Q: What is the target?

A: It is 4198_t:CDS:1, a protein from the fungus Acaulospora morrowiae, or possibly one domain of it. The binder is a nanobody of 113 residues.

Q: Here are the starting sequences, each numbered sequentially along its chain rather than by an antibody scheme.

Target: MEILDTRERLEEATSDEEAKIIQNESEARIERIIKKLSIAFKSKDLSRAKELTVKLQYWYNIRKAAVEWFPGKRAEIQH

Nanobody: DVQLQASGGGSVQAGGSLRLSCVASQNISSNNFGGWYRQVPGSQRERVALIYRESTVYAGSVEGRFTISRDNAKNSIYLQMNNLKPEDSAVYYCRASIGRSYWGQGTQVTVSS

In silico complex, binder last:
Amino acid sequence: MEILDTRERLEEATSDEEAKIIQNESEARIERIIKKLSIAFKSKDLSRAKELTVKLQYWYNIRKAAVEWFPGKRAEIQH
Amino acid sequence: DVQLQASGGGSVQAGGSLRLSCVASQNISSNNFGGWYRQVPGSQRERVALIYRESTVYAGSVEGRFTISRDNAKNSIYLQMNNLKPEDSAVYYCRASIGRSYWGQGTQVTVSS
């Protein structure tokens, strides 16, 4: 499943660049889903619209996690 | 620091069941990422089951037999293992994201034919 695979990759990220790549992937998927959602609403396919809304929520949360990522988040600040 | 305590392993005969538990020392939430992985000596650790919010994914070899679940009130992630096979024998490790990624110490599962 692409969502959980991508979320697992973020958990394994070790640099700002890796996190940024995942952020960009999530943003691209969000854009594509928004376009498909517009089509689903126009055609009154409410079942499809509900499915797409659920996927959008997952990708938005991955984007948020990637934006908030920093080296210490994977390994909390050590004292 | 945060600790994950894995337990519930043991020896069972093929066809048997076990329930693994992973208890975190801090609160977990439905937005956290978690999973179970397993490893036999000399091999790479492999994914068994992942959970993220309400979504789950399973390795093909365990789908239909294993169920991952989460109880946020108990800070726990579980793996219910049914219809166990000898090839399921391994050390099972839990993983959770609680601000950062943590691993449990592992619990041995041994399935006799």

Where is the site?

A: It spans the target's N-terminal helix, bearing Leu4, Arg7, Glu8 and Glu11, a later helix around Tyr58, and a C-terminal loop containing Lys73. All structures and effects on binding here are computed, not measured, and reflect how a structure prediction model judges the interface. Each mutant is compared with the template, the leading design at that point.

Q: What does Y52L do? In the binder's CDR2, Tyr52 lies against the target's Ile3, Leu4, Arg7, Tyr58 and Ile62.

A: The mutant ranks better and becomes the template. Leu52 keeps Leu4, Arg7 and Tyr58, trades the isoleucines for Asn61, and hydrogen-bonds to Tyr58 through the backbone. The binder's Asn31 also gains a backbone hydrogen bond to Asn61, and its Tyr37 settles against Glu8. A smaller hydrophobic side chain may fit more easily between the helices.

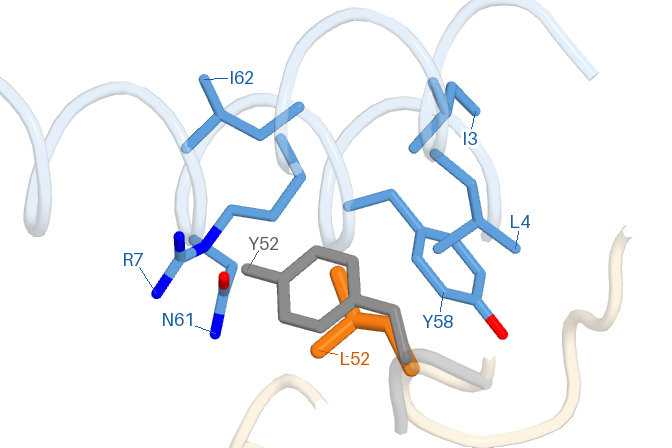
Y52L, with the old side chain gray, the new one orange, and target residues Ile3, Leu4, Arg7, Tyr58, Asn61 and Ile62 blue. Throughout, dashed lines are the polar contacts of just the one model drawn; the text goes by what most predictions agree on, which may be fewer bonds.

Q: And S55L with V57T, also in CDR2? Both old residues touch the target's Met1 and Leu4, and Ser55 also contacts and hydrogen-bonds to Tyr58.

A: Predicted affinity rises, and both mutations carry forward. Leu55 gives up the side-chain hydrogen bond, keeps the backbone one and adds Ile3, while Thr57 touches what valine did. Leucine plausibly suits this greasy patch, but the pair's contributions cannot be separated.

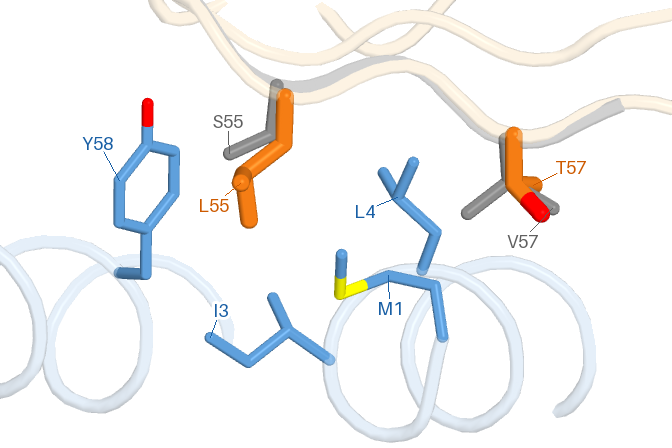
S55L and V57T beside target residues Met1, Ile3, Leu4 and Tyr58.

Q: In CDR3, Arg95 forms a salt bridge with the target's Glu12, rests against Glu11 and hydrogen-bonds to its backbone. What happens with R95Q?

A: The predicted effect is strongly negative, so arginine stays. The model cannot place this mutant reliably. Glutamine is shorter and neutral, which suggests that this acidic stretch needs arginine's charge, its reach, or both.

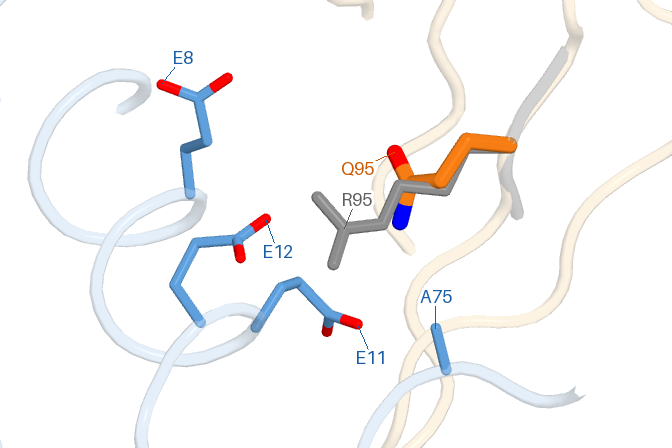
R95Q laid onto the earlier design's pose, near target residues Glu8, Glu11, Glu12 and Ala75.

Q: How about N31H in CDR1, where Asn31 has that backbone hydrogen bond to the target's Asn61?

A: It ranks about the same, and the template is unchanged. His31 makes no consistent contact, while the binder's framework residue Trp103 picks up the target's Ile77. The lost bond may count for little, or the new contact may offset it.

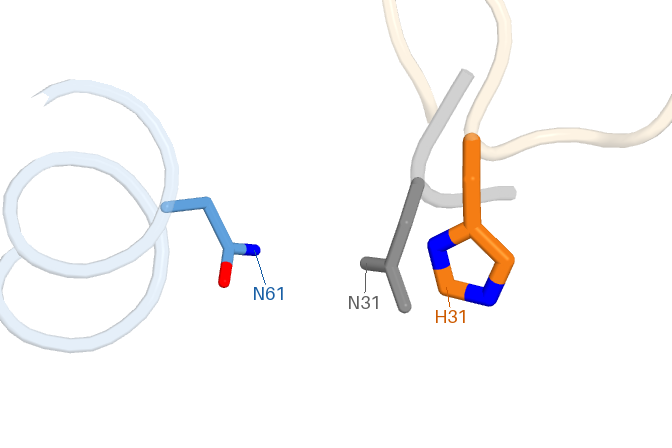
N31H near the target's Asn61.

Q: What about F33W with R95N? Phe33, in CDR1, sits against the target's Arg7, Glu8 and Glu11, and Arg95 engages Glu11 and Glu12.

A: This mutant underperforms badly in silico and is dropped. It has no dependable docking arrangement. Removing Arg95's charge could be enough, given the glutamine result, but the larger ring may contribute too.

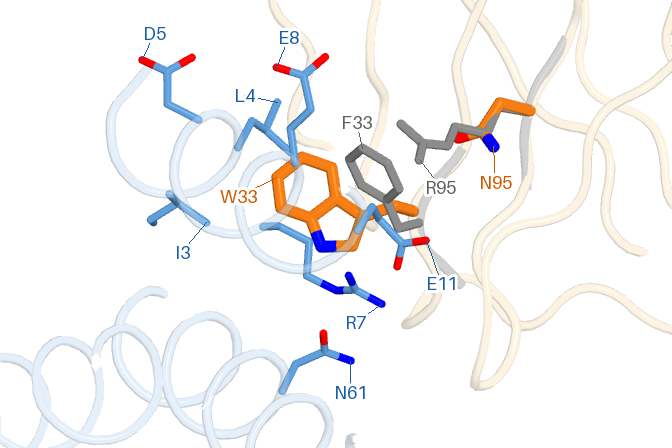
F33W and R95N laid onto the earlier design's pose, with target residues including Arg7, Glu8 and Glu11.

Q: Does N31V change anything? It replaces the same asparagine that bonds to the target's Asn61.

A: Predicted affinity holds level, and Asn31 remains. Like histidine, valine has no lasting contact with the target, so this template seems to depend little on position 31.

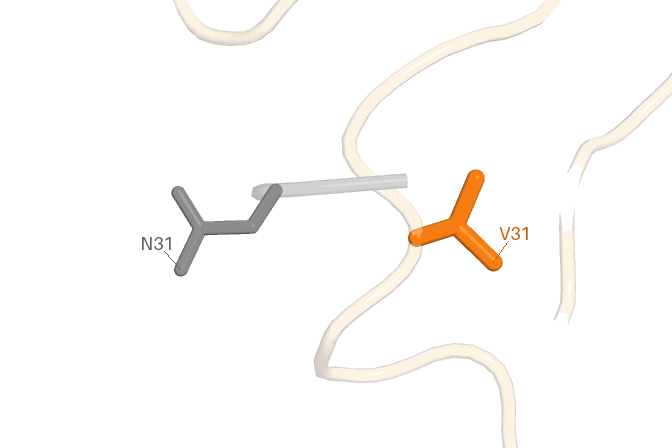
N31V with the old binder laid onto the new pose, and no target residue near enough to draw.

Q: What of L55A? Leu55 covers the target's Met1, Ile3, Leu4 and Tyr58, with a backbone hydrogen bond to Tyr58.

A: The predicted effect is neutral, and leucine is retained. Ala55 loses Met1 and Ile3 but keeps Leu4, Tyr58 and the hydrogen bond. Leucine's extra reach therefore looks dispensable here, which cautions against crediting the earlier gain to its size.

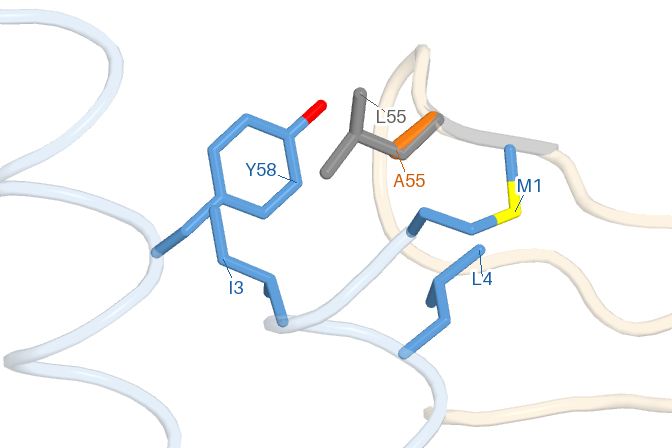
L55A with target residues Met1, Ile3, Leu4 and Tyr58.

Q: Suppose L55F, R95K and G99A come together. Leu55 covers that same patch, Arg95 pairs with Glu12, and CDR3's Gly99 makes a backbone hydrogen bond to the target's Lys73.

A: Predicted affinity falls steeply, and none is kept. The modelled complex is too uncertain to read. Phenylalanine might crowd the patch, lysine might not reproduce arginine's hydrogen bonding, or alanine might strain the loop. No single cause is isolated.

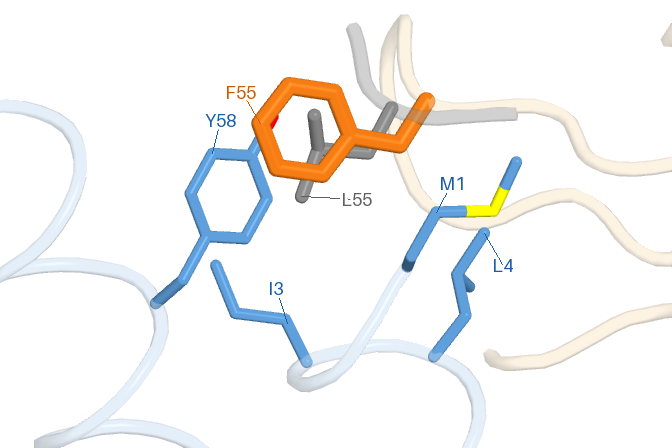
L55F with target residues Met1, Ile3, Leu4 and Tyr58.

Q: How do S30D, R53Y and S101G fare together? Ser30 in CDR1 has no regular contact, and Arg53 in CDR2 leans on the target's Tyr58. Ser101 in CDR3 hydrogen-bonds to Glu11, touches Arg74 and Ala75, and pairs backbone to backbone with Lys73.

A: The mutant outperforms the template in silico and replaces it. Asp30 still has no regular contact, Tyr53 spreads across Gln57, Tyr58 and Asn61, and Gly101 keeps only the Lys73 pairing. Elsewhere in the binder, Glu54 gains contact with Tyr58 and Trp103 with Ile77, while Leu52 leaves Leu4 and Tyr58, and Tyr37 no longer presses against Glu8. Tyrosine's broad face may cover the helix well, and glycine may ease the loop pairing, but the credit belongs to the set.

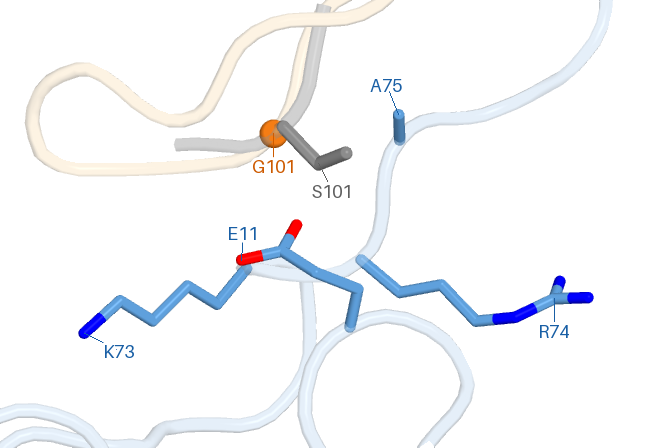
S101G with target residues Glu11, Lys73, Arg74 and Ala75.

Q: Leu52 now touches the target's Arg7 and Asn61. What does L52G do?

A: It ranks far worse, so Leu52 stays. No trustworthy pose emerges. Removing the side chain probably leaves a gap between the helices and loosens CDR2.

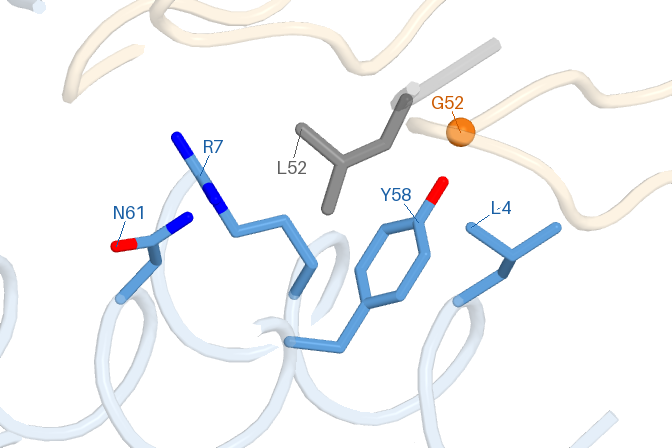
L52G with target residues Leu4, Arg7, Tyr58 and Asn61.

Q: And G101F, where glycine's only contact is the backbone pairing with the target's Lys73?

A: Predicted affinity decreases sharply, and glycine is kept. Phe101 preserves the pairing and touches Leu10, Glu11, Trp69, Lys73 and Arg74, while the binder's Phe33 gains Leu4. These added contacts do not explain the decline. The ring may be too bulky for a spot that accepts serine and glycine.

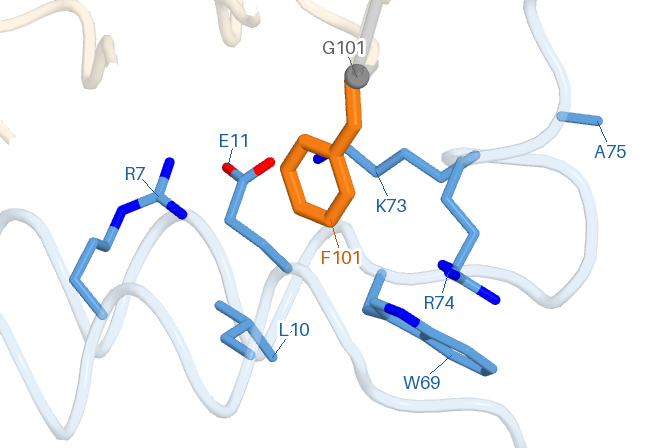
G101F with target residues including Leu10, Glu11, Trp69, Lys73 and Arg74.

Q: What comes of E54V, L55G and G101D? Glu54 in CDR2 touches and hydrogen-bonds to the target's Tyr58, Leu55 spans Met1, Ile3, Leu4 and Tyr58, and Gly101 pairs with Lys73.

A: The predicted effect is heavily negative, and the template stands. The model finds no convincing placement. Valine lacks a hydrogen-bonding side chain, glycine strips the hydrophobic cover, and aspartate could bring negative charge near Glu11. Any of these might be responsible.

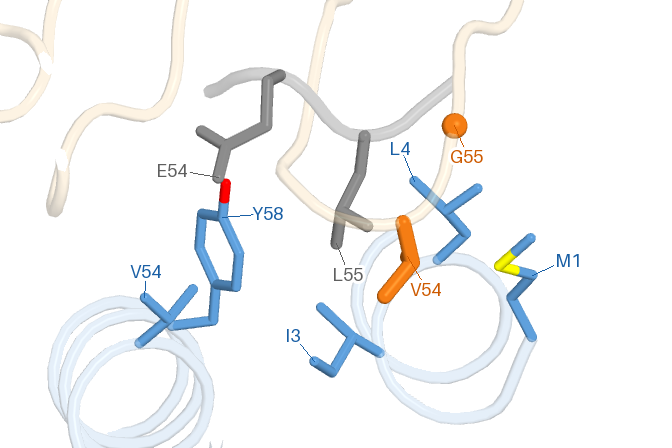
L55G and E54V with target residues Met1, Ile3, Leu4, Val54 and Tyr58.

Q: L52Y with L55S restores two starting residues. Leu52 meets the target's Arg7 and Asn61, and Leu55 the patch around Leu4. How does that go?

A: The mutant ranks much worse, and both leucines remain. Its position on the target is uncertain, although the starting design docks with these residues. They may fit poorly with the mutations adopted since, such as neighboring Tyr53.

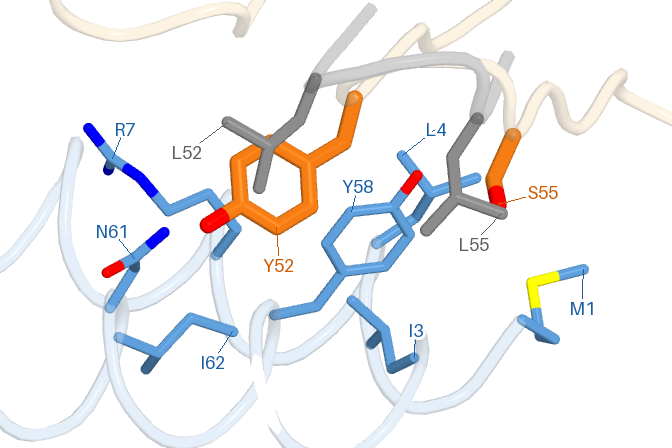
L52Y and L55S with target residues including Leu4, Arg7, Tyr58 and Asn61.

Q: What does N31H do on the current template, where Asn31 still makes its backbone hydrogen bond to the target's Asn61?

A: Predicted affinity increases, making this the new template. His31 keeps the bond, the binder's Tyr53 adds its own hydrogen bond to Asn61, and Tyr37 again lies against Glu8. Since the same mutation was neutral earlier, its benefit seems to depend on context, perhaps on having Tyr53 nearby.

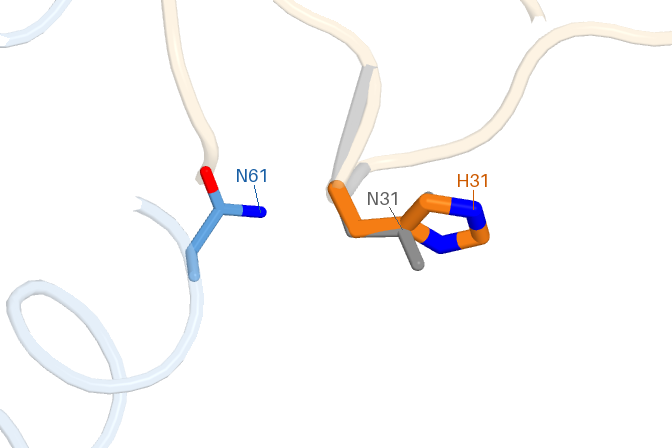
N31H beside the target's Asn61.

Q: How about F33T with G101A? Phe33 contacts the target's Arg7, Glu8 and Glu11, and Gly101 now pairs with the backbones of Lys73 and Ala75.

A: Predicted affinity falls a long way, so neither is adopted. The model cannot settle on a binding mode. Threonine would cover much less of the helix, and alanine might disturb the backbone pairing, but the effects are entangled.

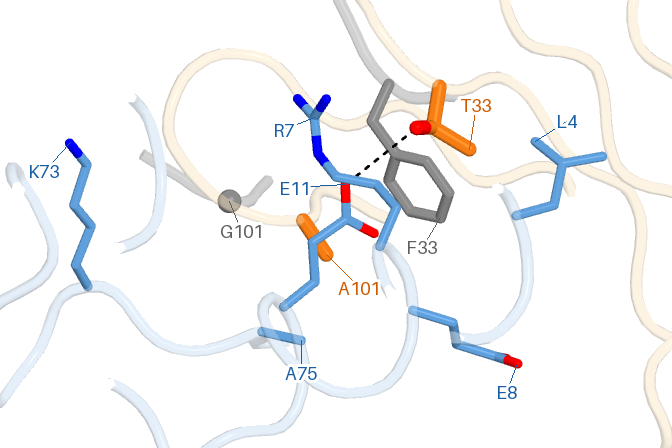
F33T and G101A with target residues Leu4, Arg7, Glu8, Glu11, Lys73 and Ala75.

Q: And F33W alone, replacing the ring that lies over Arg7, Glu8 and Glu11?

A: It underperforms by a wide margin in silico, and Phe33 stays. Trp33 touches the same residues, but the binder's Leu52 loses Arg7 and its Tyr53 loses the hydrogen bond to Asn61. The larger ring probably nudges CDR2 out of position.

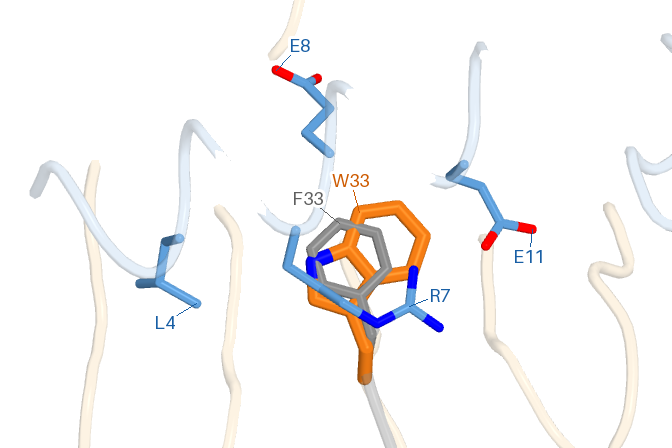
F33W with target residues Leu4, Arg7, Glu8 and Glu11.

Q: In CDR3, Ser97 hydrogen-bonds to the target's Arg7. What does S97R do?

A: The mutant ranks far worse and is set aside. Arg97 reaches Glu11 and forms a salt bridge, but sits close to the positive Arg7 and Lys73, and the binder's Tyr37 loses its close fit against Glu8. Repulsion and bulk likely outweigh the new ion pair.

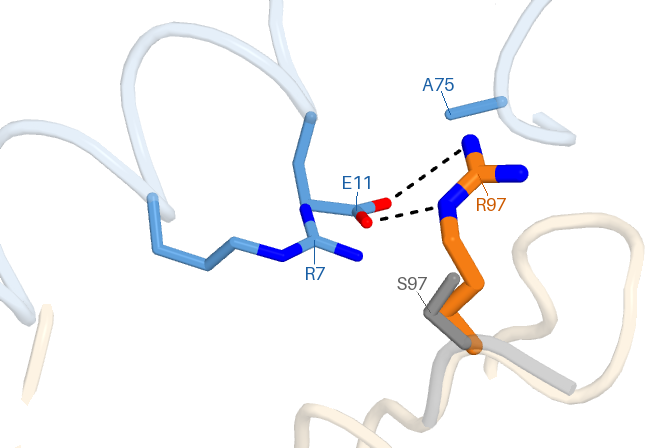
S97R with target residues Arg7, Glu11 and Ala75.

Q: Which design is best overall?

A: The one carrying S30D, N31H, Y52L, R53Y, S55L, V57T and S101G. It ranks far better than the start, and its interface is predicted with confidence.

Its sequence is: DVQLQASGGGSVQAGGSLRLSCVASQNISDHNFGGWYRQVPGSQRERVALILYELTTYAGSVEGRFTISRDNAKNSIYLQMNNLKPEDSAVYYCRASIGRGYWGQGTQVTVSS

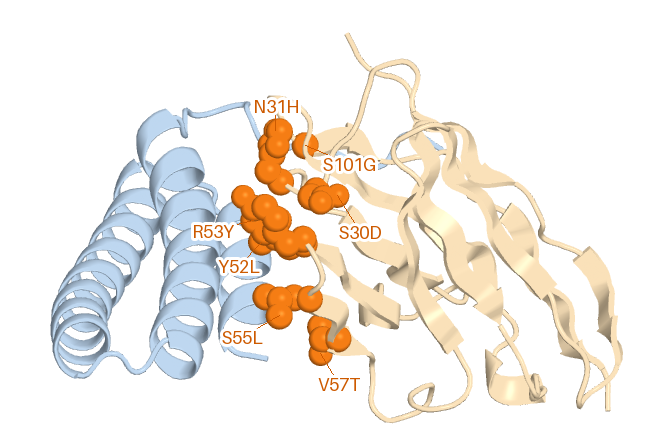
The final complex, with the target pale blue, the binder pale orange, and side chains that differ from the start as orange spheres.

Q: What does this target want from a binder?

A: Along the target's N-terminal helix, the predictions favor positive binder residues facing the acids: Arg95 at Glu12 and, though never varied, framework Arg47 at Asp5 and Glu8. They also favor phenylalanine at 33 and a small polar Ser97 beside the target's Arg7.

In CDR2, they favor leucine at 52 and a nonpolar residue at 55, where alanine matches leucine in an earlier template. Tyr53 and His31 appear to work together at the target's Asn61. Against the C-terminal loop, the favored design uses glycines at 99 and 101 that bond through the backbone.

The predictions argue against neutralizing Arg95, emptying position 52, putting larger rings at 33 or 101, and placing arginine at 97. Extra contacts alone do not make a design rank better on this surface.